# Mutating a nanobody against a sigma-70 region 4 protein

The target is an RNA polymerase sigma-70 region 4 domain-containing protein from Eubacteriales.

Target sequence: MTKQELKEYYWIRRNITKSEQRLIELETAATKITAQLKNKHDAIMGQGNTSDKVGNTVADMELVRDEMTEQIKRSYAVLAKLEKAIEELPAREGYLIRSRYIELLSWEQIAVDMNYSWKQIHRIHAEALHQLQ

Starting nanobody, numbered sequentially along the chain: QVQLVESGGGLVQAGDSLRLSCAASGRTSGIYAMGWFRQAPGKERERVASIDWIVEIADYADSVKGRFTISRDNAKRTLYLQMNTLKPEDTAVYYCAALLDDGDFYWGQGTQVTVSS

This is the structural model for those sequences.
């Protein structure tokens, strides 16, 4: 596994995380709109205008959601190579590579999680990269 | 085996901008990360900004986020630190550092940045 492949996998994973967060936001927005429609005491006065806005918003969100879901599925298939490579590393080095390139943690977070200094974390990273070659 | 030479330091006034450069020579192909550190009088050296050589993502200390930008040129032999909206508390000796594939850090000599009010 090369440095260029690790860079590629990092950005694929980051894009998946961003898309997953955006999907949650879209689903939350759709739930709020549906709950507003169930409050029927205002329905006669404003339901026509509200229904037009809800219909347009829900259709837009469904198109975005479907496209994002398909992109996420394709992205997970690409990451399978990285997961296999991590399984072949020693446990410590594998934990670091997963933390950085799959969980997208900062080096500071990884150092705290693993209870190593910043210098020691980068040494472990260099050793893991060597073994992935 | 890598040599780092900083330049661009000086005396400026609060609110000014300054750009530091770090020229790397020697065994530069083995660099895994580079960054800028600073040490104010009576304080310990602290990380200011760094850039990951693999994913090319910059990371900044909270005190400089939004004001400082780390970058490198197309040849990847020079590291820059663009410092905007400088404050007196940014006064320090600024050091360039590189992590090589042997696991060791290499340091430049440092360049003085002084920000007057």
């Amino acid at each position: 596994m090369t440095k260029q492949e690790l860079k590629e996998y990092y950005w694929i994973r980051r894009n998946i995380t961003k898309s997953e967060q955006r999907l949650i936001e879209l689903e939350t927005a759709a739930t709020k709109i549906t709950a507003q429609l169930k409050n029927k005491h205002d329905a006669i006065m404003g339901q026509g205008n509200t229904s037009d806005k809800v219909g347009n918003t829900v259709a837009d969100m469904e198109l975005v959601r479907d496209e994002m879901t398909e992109q996420i599925k394709r992205s997970y298939a690409v990451l399978a190579k990285l997961e296999k490579a991590i399984e072949e590393l020693p446990a410590r080095e594998g934990y670091l590579i997963r933390s950085r390139y799959i969980e997208l943690l900062s080096w500071e977070q990884i150092a705290v999680d693993m209870n190593y200094s910043w210098k020691q974390i980068h040494r472990i990273h260099a050793e893991a990269l060597h073994q992935l070659q | 085996q890598v040599q780092l030479v900083e330049s661009g330091g000086g005396l400026v006034q609060a609110g000014d901008s300054l750009r530091l450069s770090c020229a790397a020579s020697g065994r530069t192909s083995g660099i895994y990360a580079m960054g800028w550190f600073r040490q104010a009088p009576g304080k310990e050296r602290e990380r200011v900004a760094s850039i990951d050589w693999i994913v090319e993502i910059a990371d900044y200390a909270d005190s400089v986020k939004g004001r400082f930008t780390i970058s490198r040129d197309n040849a990847k032999r020079t590291l820059y630190l663009q410092m905007n909206t400088l404050k007196p508390e940014d006064t320090a000796v600024y050091y360039c550092a590189a992590l090589l594939d042997d696991g060791d850090f290499y340091w430049g000599q440092g360049t003085q940045v002084t920000v007057s009010s």

The structures and binding effects described here may be plausible, but all are computed rather than measured.

## A58P and L99V

The first candidate pairs A58P in CDR2 with L99V in CDR3, and computed binding goes up. The binder's L99 rests against target H122, while the shorter valine meets both H122 and W118. Position 58 has no lasting contact either way, but its neighbour D59 gains hydrogen bonds to the target backbone at W107 and E108. Binder E56 loses its salt bridge to target K7.

Proline may steady the backbone beside D59, though neither mutation can be credited alone. Both carry forward in the incumbent, the best design so far.

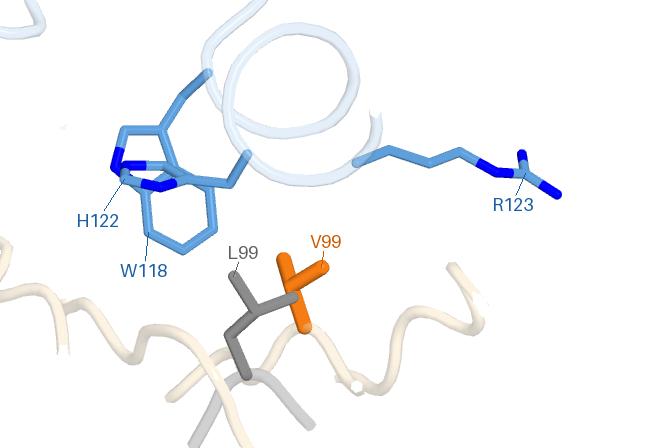
L99V beside target W118, H122 and R123, with the old side chain gray, the new one orange and target residues blue. Throughout, dashed lines are the polar contacts of just the one model drawn; the text follows the consensus of the predictions, so the two can differ.

## G103D

With G103D in CDR3, computed binding holds level. Glycine only grazes target R123, whereas aspartate lies against it, and binder E56 regains its bridge to target K7. An acid beside arginine looks attractive, but that pair forms no salt bridge here. The incumbent stays.

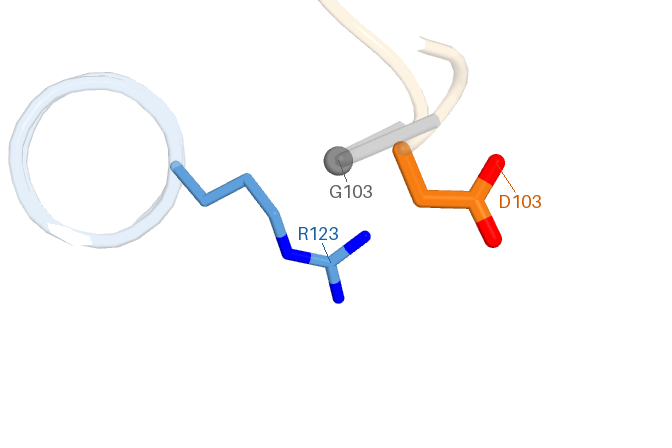
G103D next to target R123.

## Y32K and D101K

Computed binding goes down with Y32K in CDR1 and D101K in CDR3, so neither is kept. The tyrosine leans on target K3, A126 and L129. Lysine keeps A126 and hydrogen-bonds to H122 and H125, while position 101 remains marginal. Binder D52 gains a hydrogen bond to target H125 but loses its links to R100 and W107. The new polar contacts apparently fail to repay the losses.

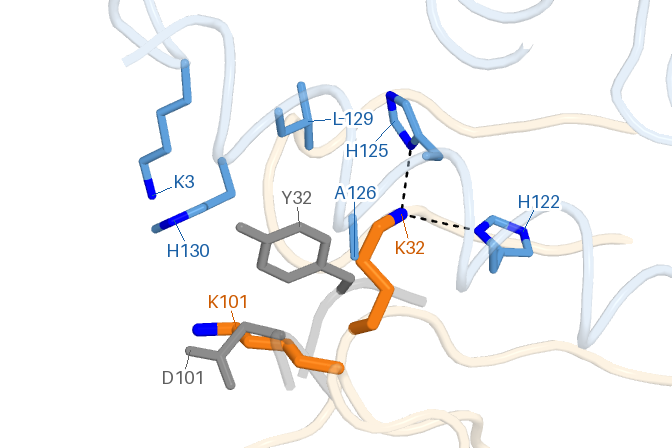
Y32K and D101K with target K3, H122, H125, A126 and L129.

## I54L

I54L in CDR2 leaves computed binding about the same. Leucine touches target K3, K7, Y101 and L129 just as isoleucine does, as might be expected of hydrophobic side chains of equal size. The incumbent keeps I54.

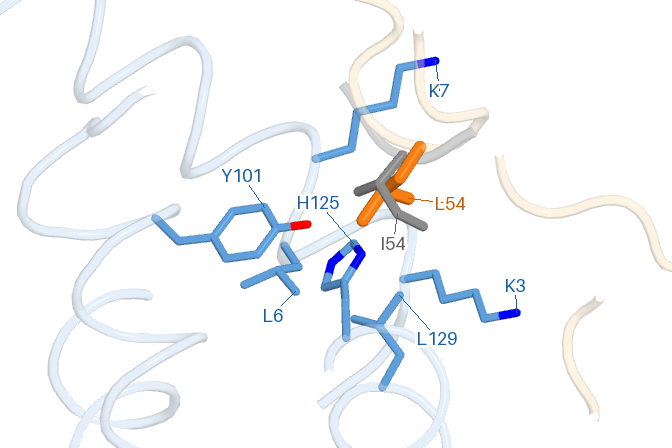
I54L among target K3, K7, Y101 and L129.

## G35W and V99E

Combining G35W in CDR1 with V99E in CDR3 sends computed binding sharply down. The candidate has no reliable placement on the target and is dropped. In the incumbent, G35 sits just beside target W118, and V99 contacts W118 and H122. Tryptophan may crowd that space, or glutamate may bury a charge against the rings.

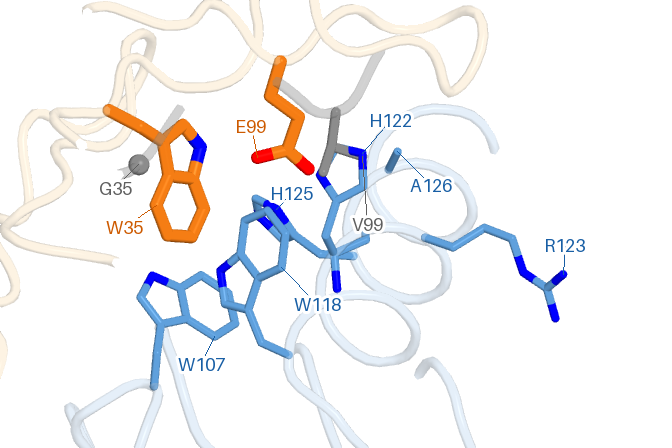
G35W and V99E near target W107, W118 and H122.

## Y32F and I54R

This candidate carries Y32F and I54R, and computed binding goes far down. No dependable pose emerges, so the incumbent stands. Phenylalanine removes only a hydroxyl, whereas arginine brings positive charge to a position touching target K3 and K7. Repulsion is a reasonable guess, but the mutations are not tested separately.

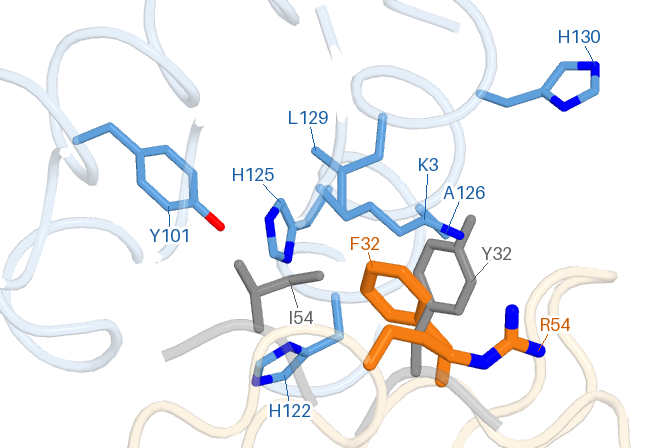
Y32F and I54R with target K3, Y101, A126 and L129.

## V55G

V55G in CDR2 takes computed binding down. Valine lies against target Y10, and glycine has no side chain to replace that contact. Nearby, binder W53 takes over target K3 and L129 from binder I54 and also meets target H125. Lost packing and a looser loop could both contribute, and V55 stays.

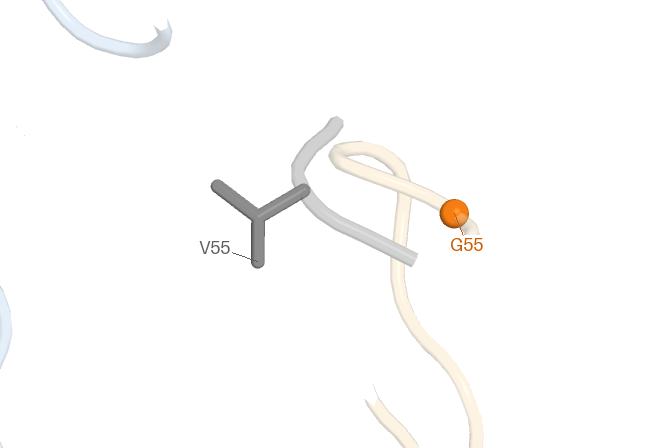
V55G with the old binder laid onto the new pose, and no target residue close enough to draw.

## F105E

Computed binding goes up with F105E in CDR3. Glutamate contacts target W118 and K119, as phenylalanine does, but the nanobody shifts. Binder Y32 now reaches target R123, binder D52 meets target H125, and binder I54 meets target A126. Meanwhile, binder A33, R47 and S50 let go of target W118.

A negative charge may suit the positive patch around target K119 and R123, although E105 shows no salt bridge. The gain could also come from the new seating. This candidate becomes the incumbent.

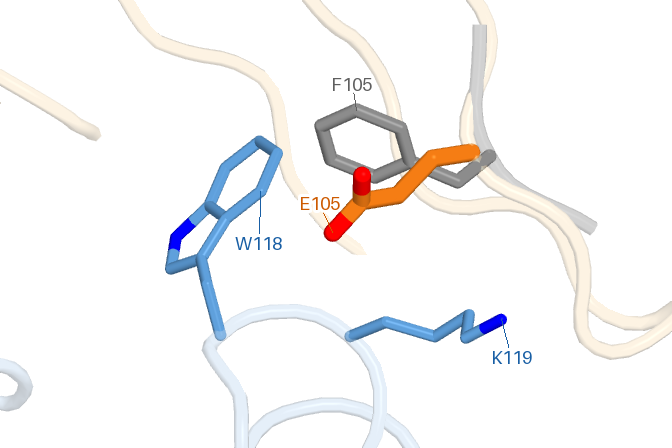
F105E beside target W118 and K119, with the old binder laid onto the new pose.

## V55Q and E105F

V55Q arrives with the reversal E105F, and computed binding goes steeply down. In the incumbent, V55 nestles against target L6, K7 and Y101, but glutamine finds no stable partner. The pose moves again: binder F105 still touches target W118 and K119, while binder Y32 trades target H122 and R123 for K3 and L129. Undoing a helpful mutation and losing a hydrophobic contact probably both matter. Neither is kept.

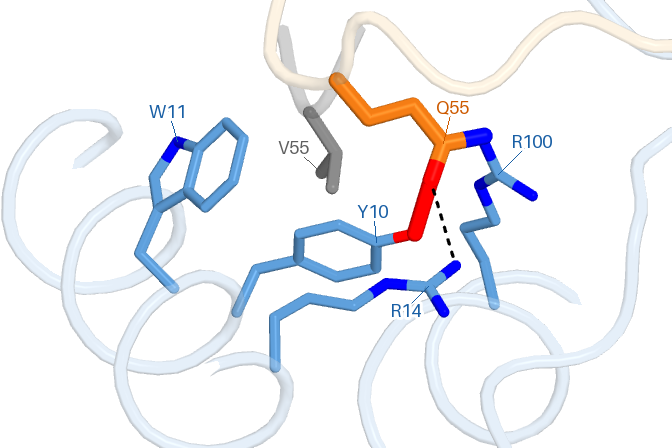
V55Q near target Y10, W11, R14 and R100, with the old binder laid onto the new pose.

## D52S and I54V

With D52S and I54V in CDR2, computed binding goes down a long way. The incumbent's D52 touches target H125, and its I54 touches target A126 and L129. Shortening both may leave that helix poorly covered, but there is no trustworthy pose to confirm it. The pair is discarded.

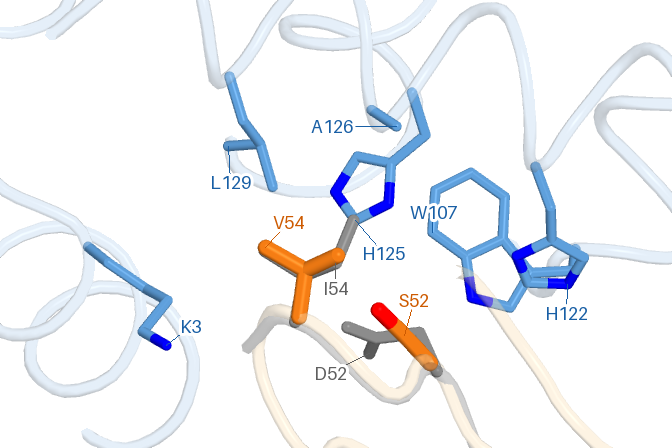
D52S and I54V with target H122, H125, A126 and L129.

## D52T and D59A

D52T together with D59A drives computed binding far down, and the incumbent stays. Binder D59 forms a salt bridge with target R100, rests on S106 and hydrogen-bonds to the W107 backbone. An alanine side chain can make neither polar link, and threonine alters the binder residue facing target H125. The candidate cannot be placed with confidence, and either change could be responsible.

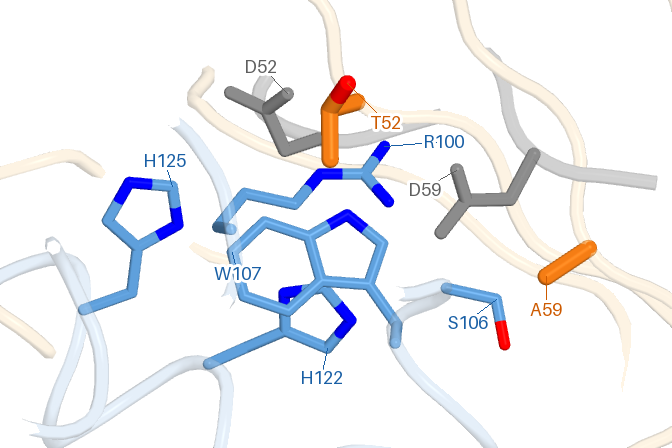
D52T and D59A near target R100, S106, W107 and H125.

## I54L and G103D

I54L and G103D return as a pair, and computed binding goes up. Leucine keeps isoleucine's contacts with target A126 and L129 and adds H125. Where glycine merely brushes target K119, binder D103 makes a backbone hydrogen bond to it and a salt bridge with target R123. Binder I57 gains a backbone hydrogen bond to target R100, while binder V55 leaves target L6.

Each mutation made little difference alone on an earlier incumbent. The shift that came with F105E may have made them useful, or they may need each other. Both carry forward.

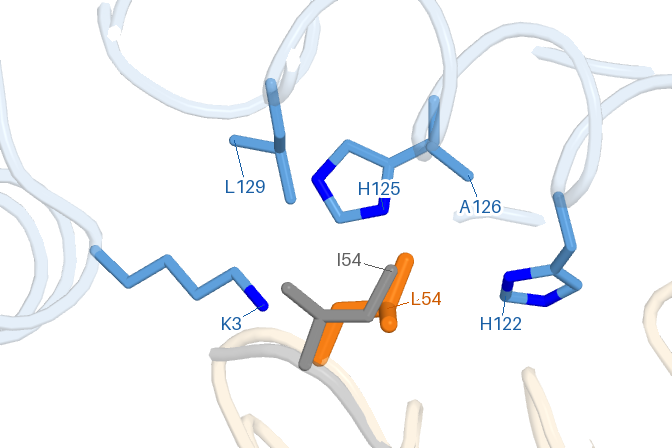
I54L against target H125, A126 and L129.

## D59L

On its own, D59L sends computed binding sharply down and is rejected. Leucine resembles aspartate in shape but lacks the carboxylate that engages target R100 and the W107 backbone. No convincing pose remains, which suggests that these polar links anchor the nanobody.

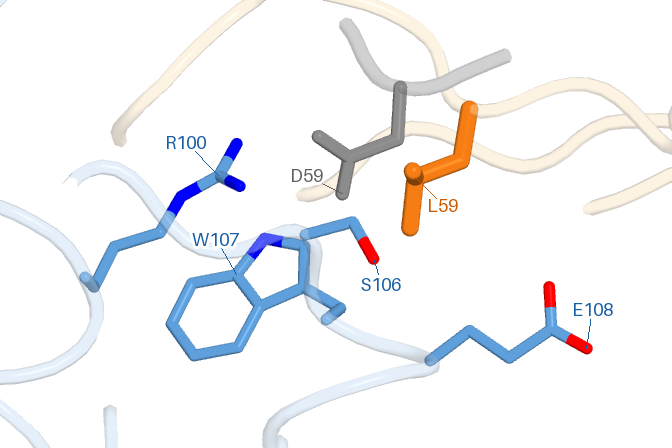
D59L beside target R100, S106, W107 and E108.

## V99F

Computed binding goes far down with V99F. Like valine, the ring contacts target W118 and K119. Elsewhere, binder Y32 loses target R123 and A126, and binder I57 loses its bond to target R100, though new contacts appear, including binder P58 with target W11. The extra bulk may push other parts of the interface out of place. V99 stays.

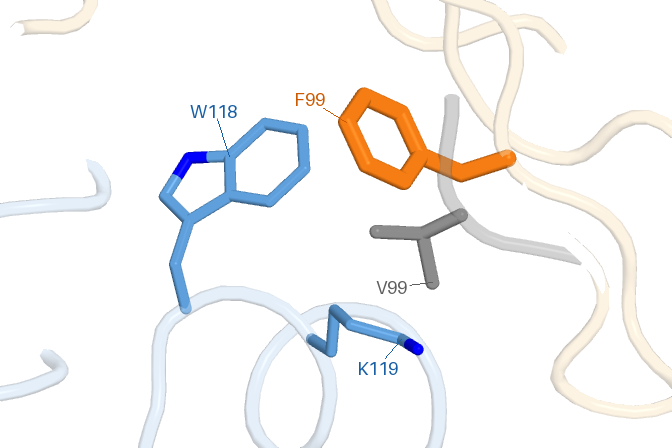
V99F against target W118 and K119.

## V55Q and V99L

Pairing V55Q with V99L brings computed binding steeply down. Binder V55 touches target K7, Y101 and L129, while glutamine keeps L129 and forms hydrogen bonds with K3, K7 and Y101. Leucine adds target H122 to the contacts of binder V99. However, the binder's Y32, I57 and E105 lose target A126, R100 and K119, respectively. These exchanges do not clearly explain so large a drop. The incumbent stands.

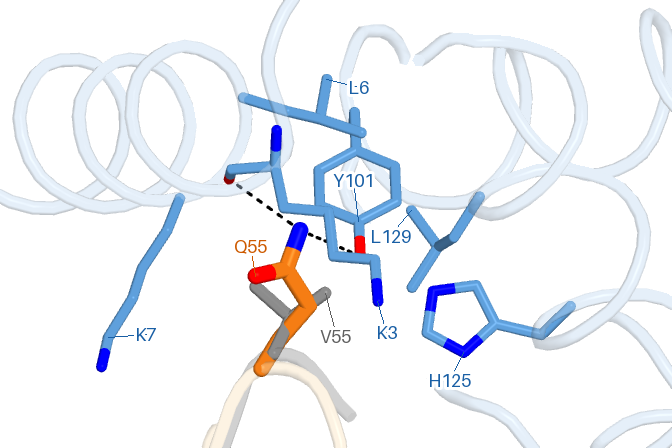
V55Q among target K3, K7, Y101 and L129.

## G35D

With G35D, computed binding is essentially unchanged. Glycine hardly reaches target W118, whereas aspartate presses against it and forms a hydrogen bond. Binder S50 also meets that ring, but binder F37, A97 and V99 lose it. The trade seems to cancel out, and G35 is retained.

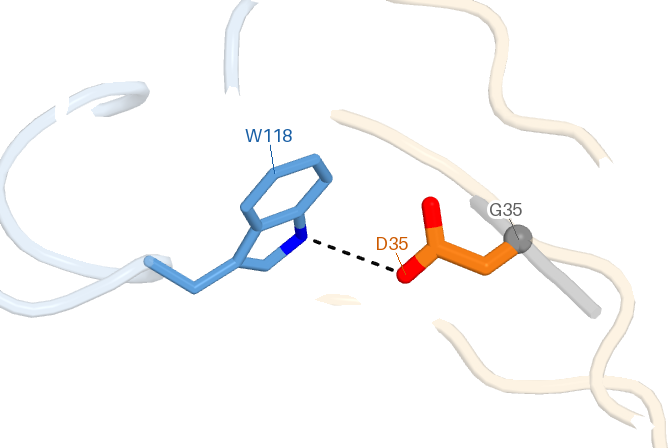
G35D beside target W118.

## V55A and V99S

Computed binding goes down heavily with V55A and V99S, and the candidate is set aside. The incumbent's V55 fills space by target K7, Y101 and L129, and its V99 does so by target W118 and K119. Smaller side chains probably thin out both patches, though the pose is too uncertain to say.

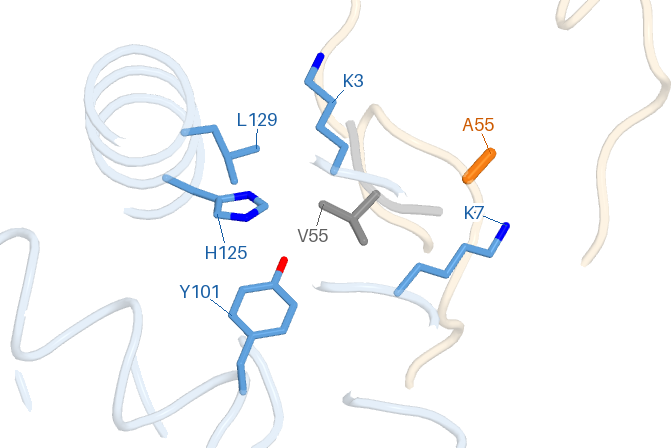
V55A near target K7, Y101 and L129, with the candidate laid onto the earlier design's pose.

## D52L and L54F

D52L plus L54F takes computed binding far down, and neither is kept. Binder D52 lies loosely among target R100, W107, H122 and H125, while binder L54 fits against target H125, A126 and L129. Removing a charge from fairly polar surroundings may hurt, as may adding a bulky ring, but no reliable pose shows which.

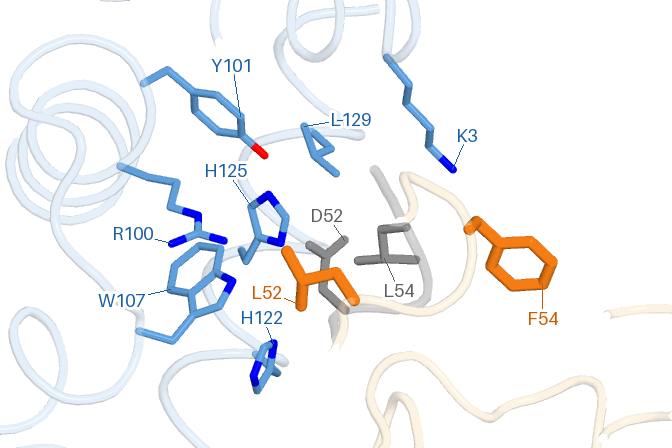
D52L and L54F near target R100, W107, H125 and L129, with the candidate laid onto the earlier design's pose.

## The resulting design

The best design overall carries I54L, A58P, L99V, G103D and F105E. Its computed binding is far above that of the starting nanobody, and its interface is predicted with moderate confidence.

Final sequence: QVQLVESGGGLVQAGDSLRLSCAASGRTSGIYAMGWFRQAPGKERERVASIDWLVEIPDYADSVKGRFTISRDNAKRTLYLQMNTLKPEDTAVYYCAAVLDDDDEYWGQGTQVTVSS

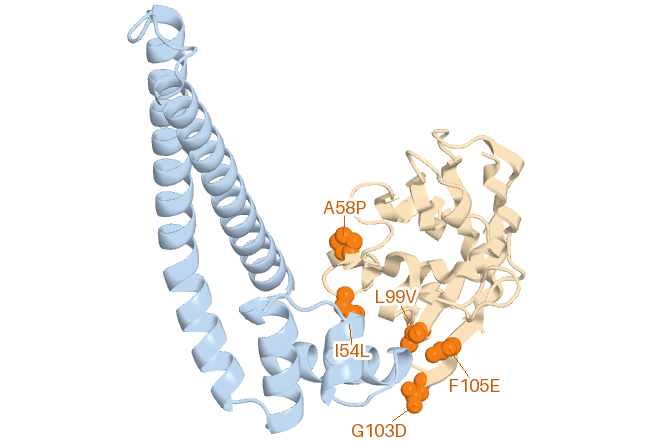
The final complex, with the target pale blue, the binder pale orange and side chains that differ from the start as orange spheres.

## What this target wants from a binder

The predictions favor acidic side chains facing the target's basic ones. Binder D59 pairs with target R100 and holds the W107 backbone, binder D103 pairs with target R123, and binder E56 with target K7. Beside target K119, glutamate does better than phenylalanine at binder position 105.

They also favor medium-sized hydrophobic side chains: leucine at binder position 54 against target H125, A126 and L129, and valine at 55 against target K7, Y101 and L129. Binder V99 joins F37, R47 and A97 around target W118, while binder Y32 covers target H122, R123 and A126.

The clearest things to avoid in the binder are losing the acid at 59, removing the side chain at 55 and putting a large ring at 99. Paired mutations also warn, less directly, against replacing D52, and against lysine at 32, tryptophan at 35, arginine or phenylalanine at 54, and polar residues at 55 or 99. Extra hydrogen bonds do not reliably raise computed binding, so each is best weighed against the contacts it displaces.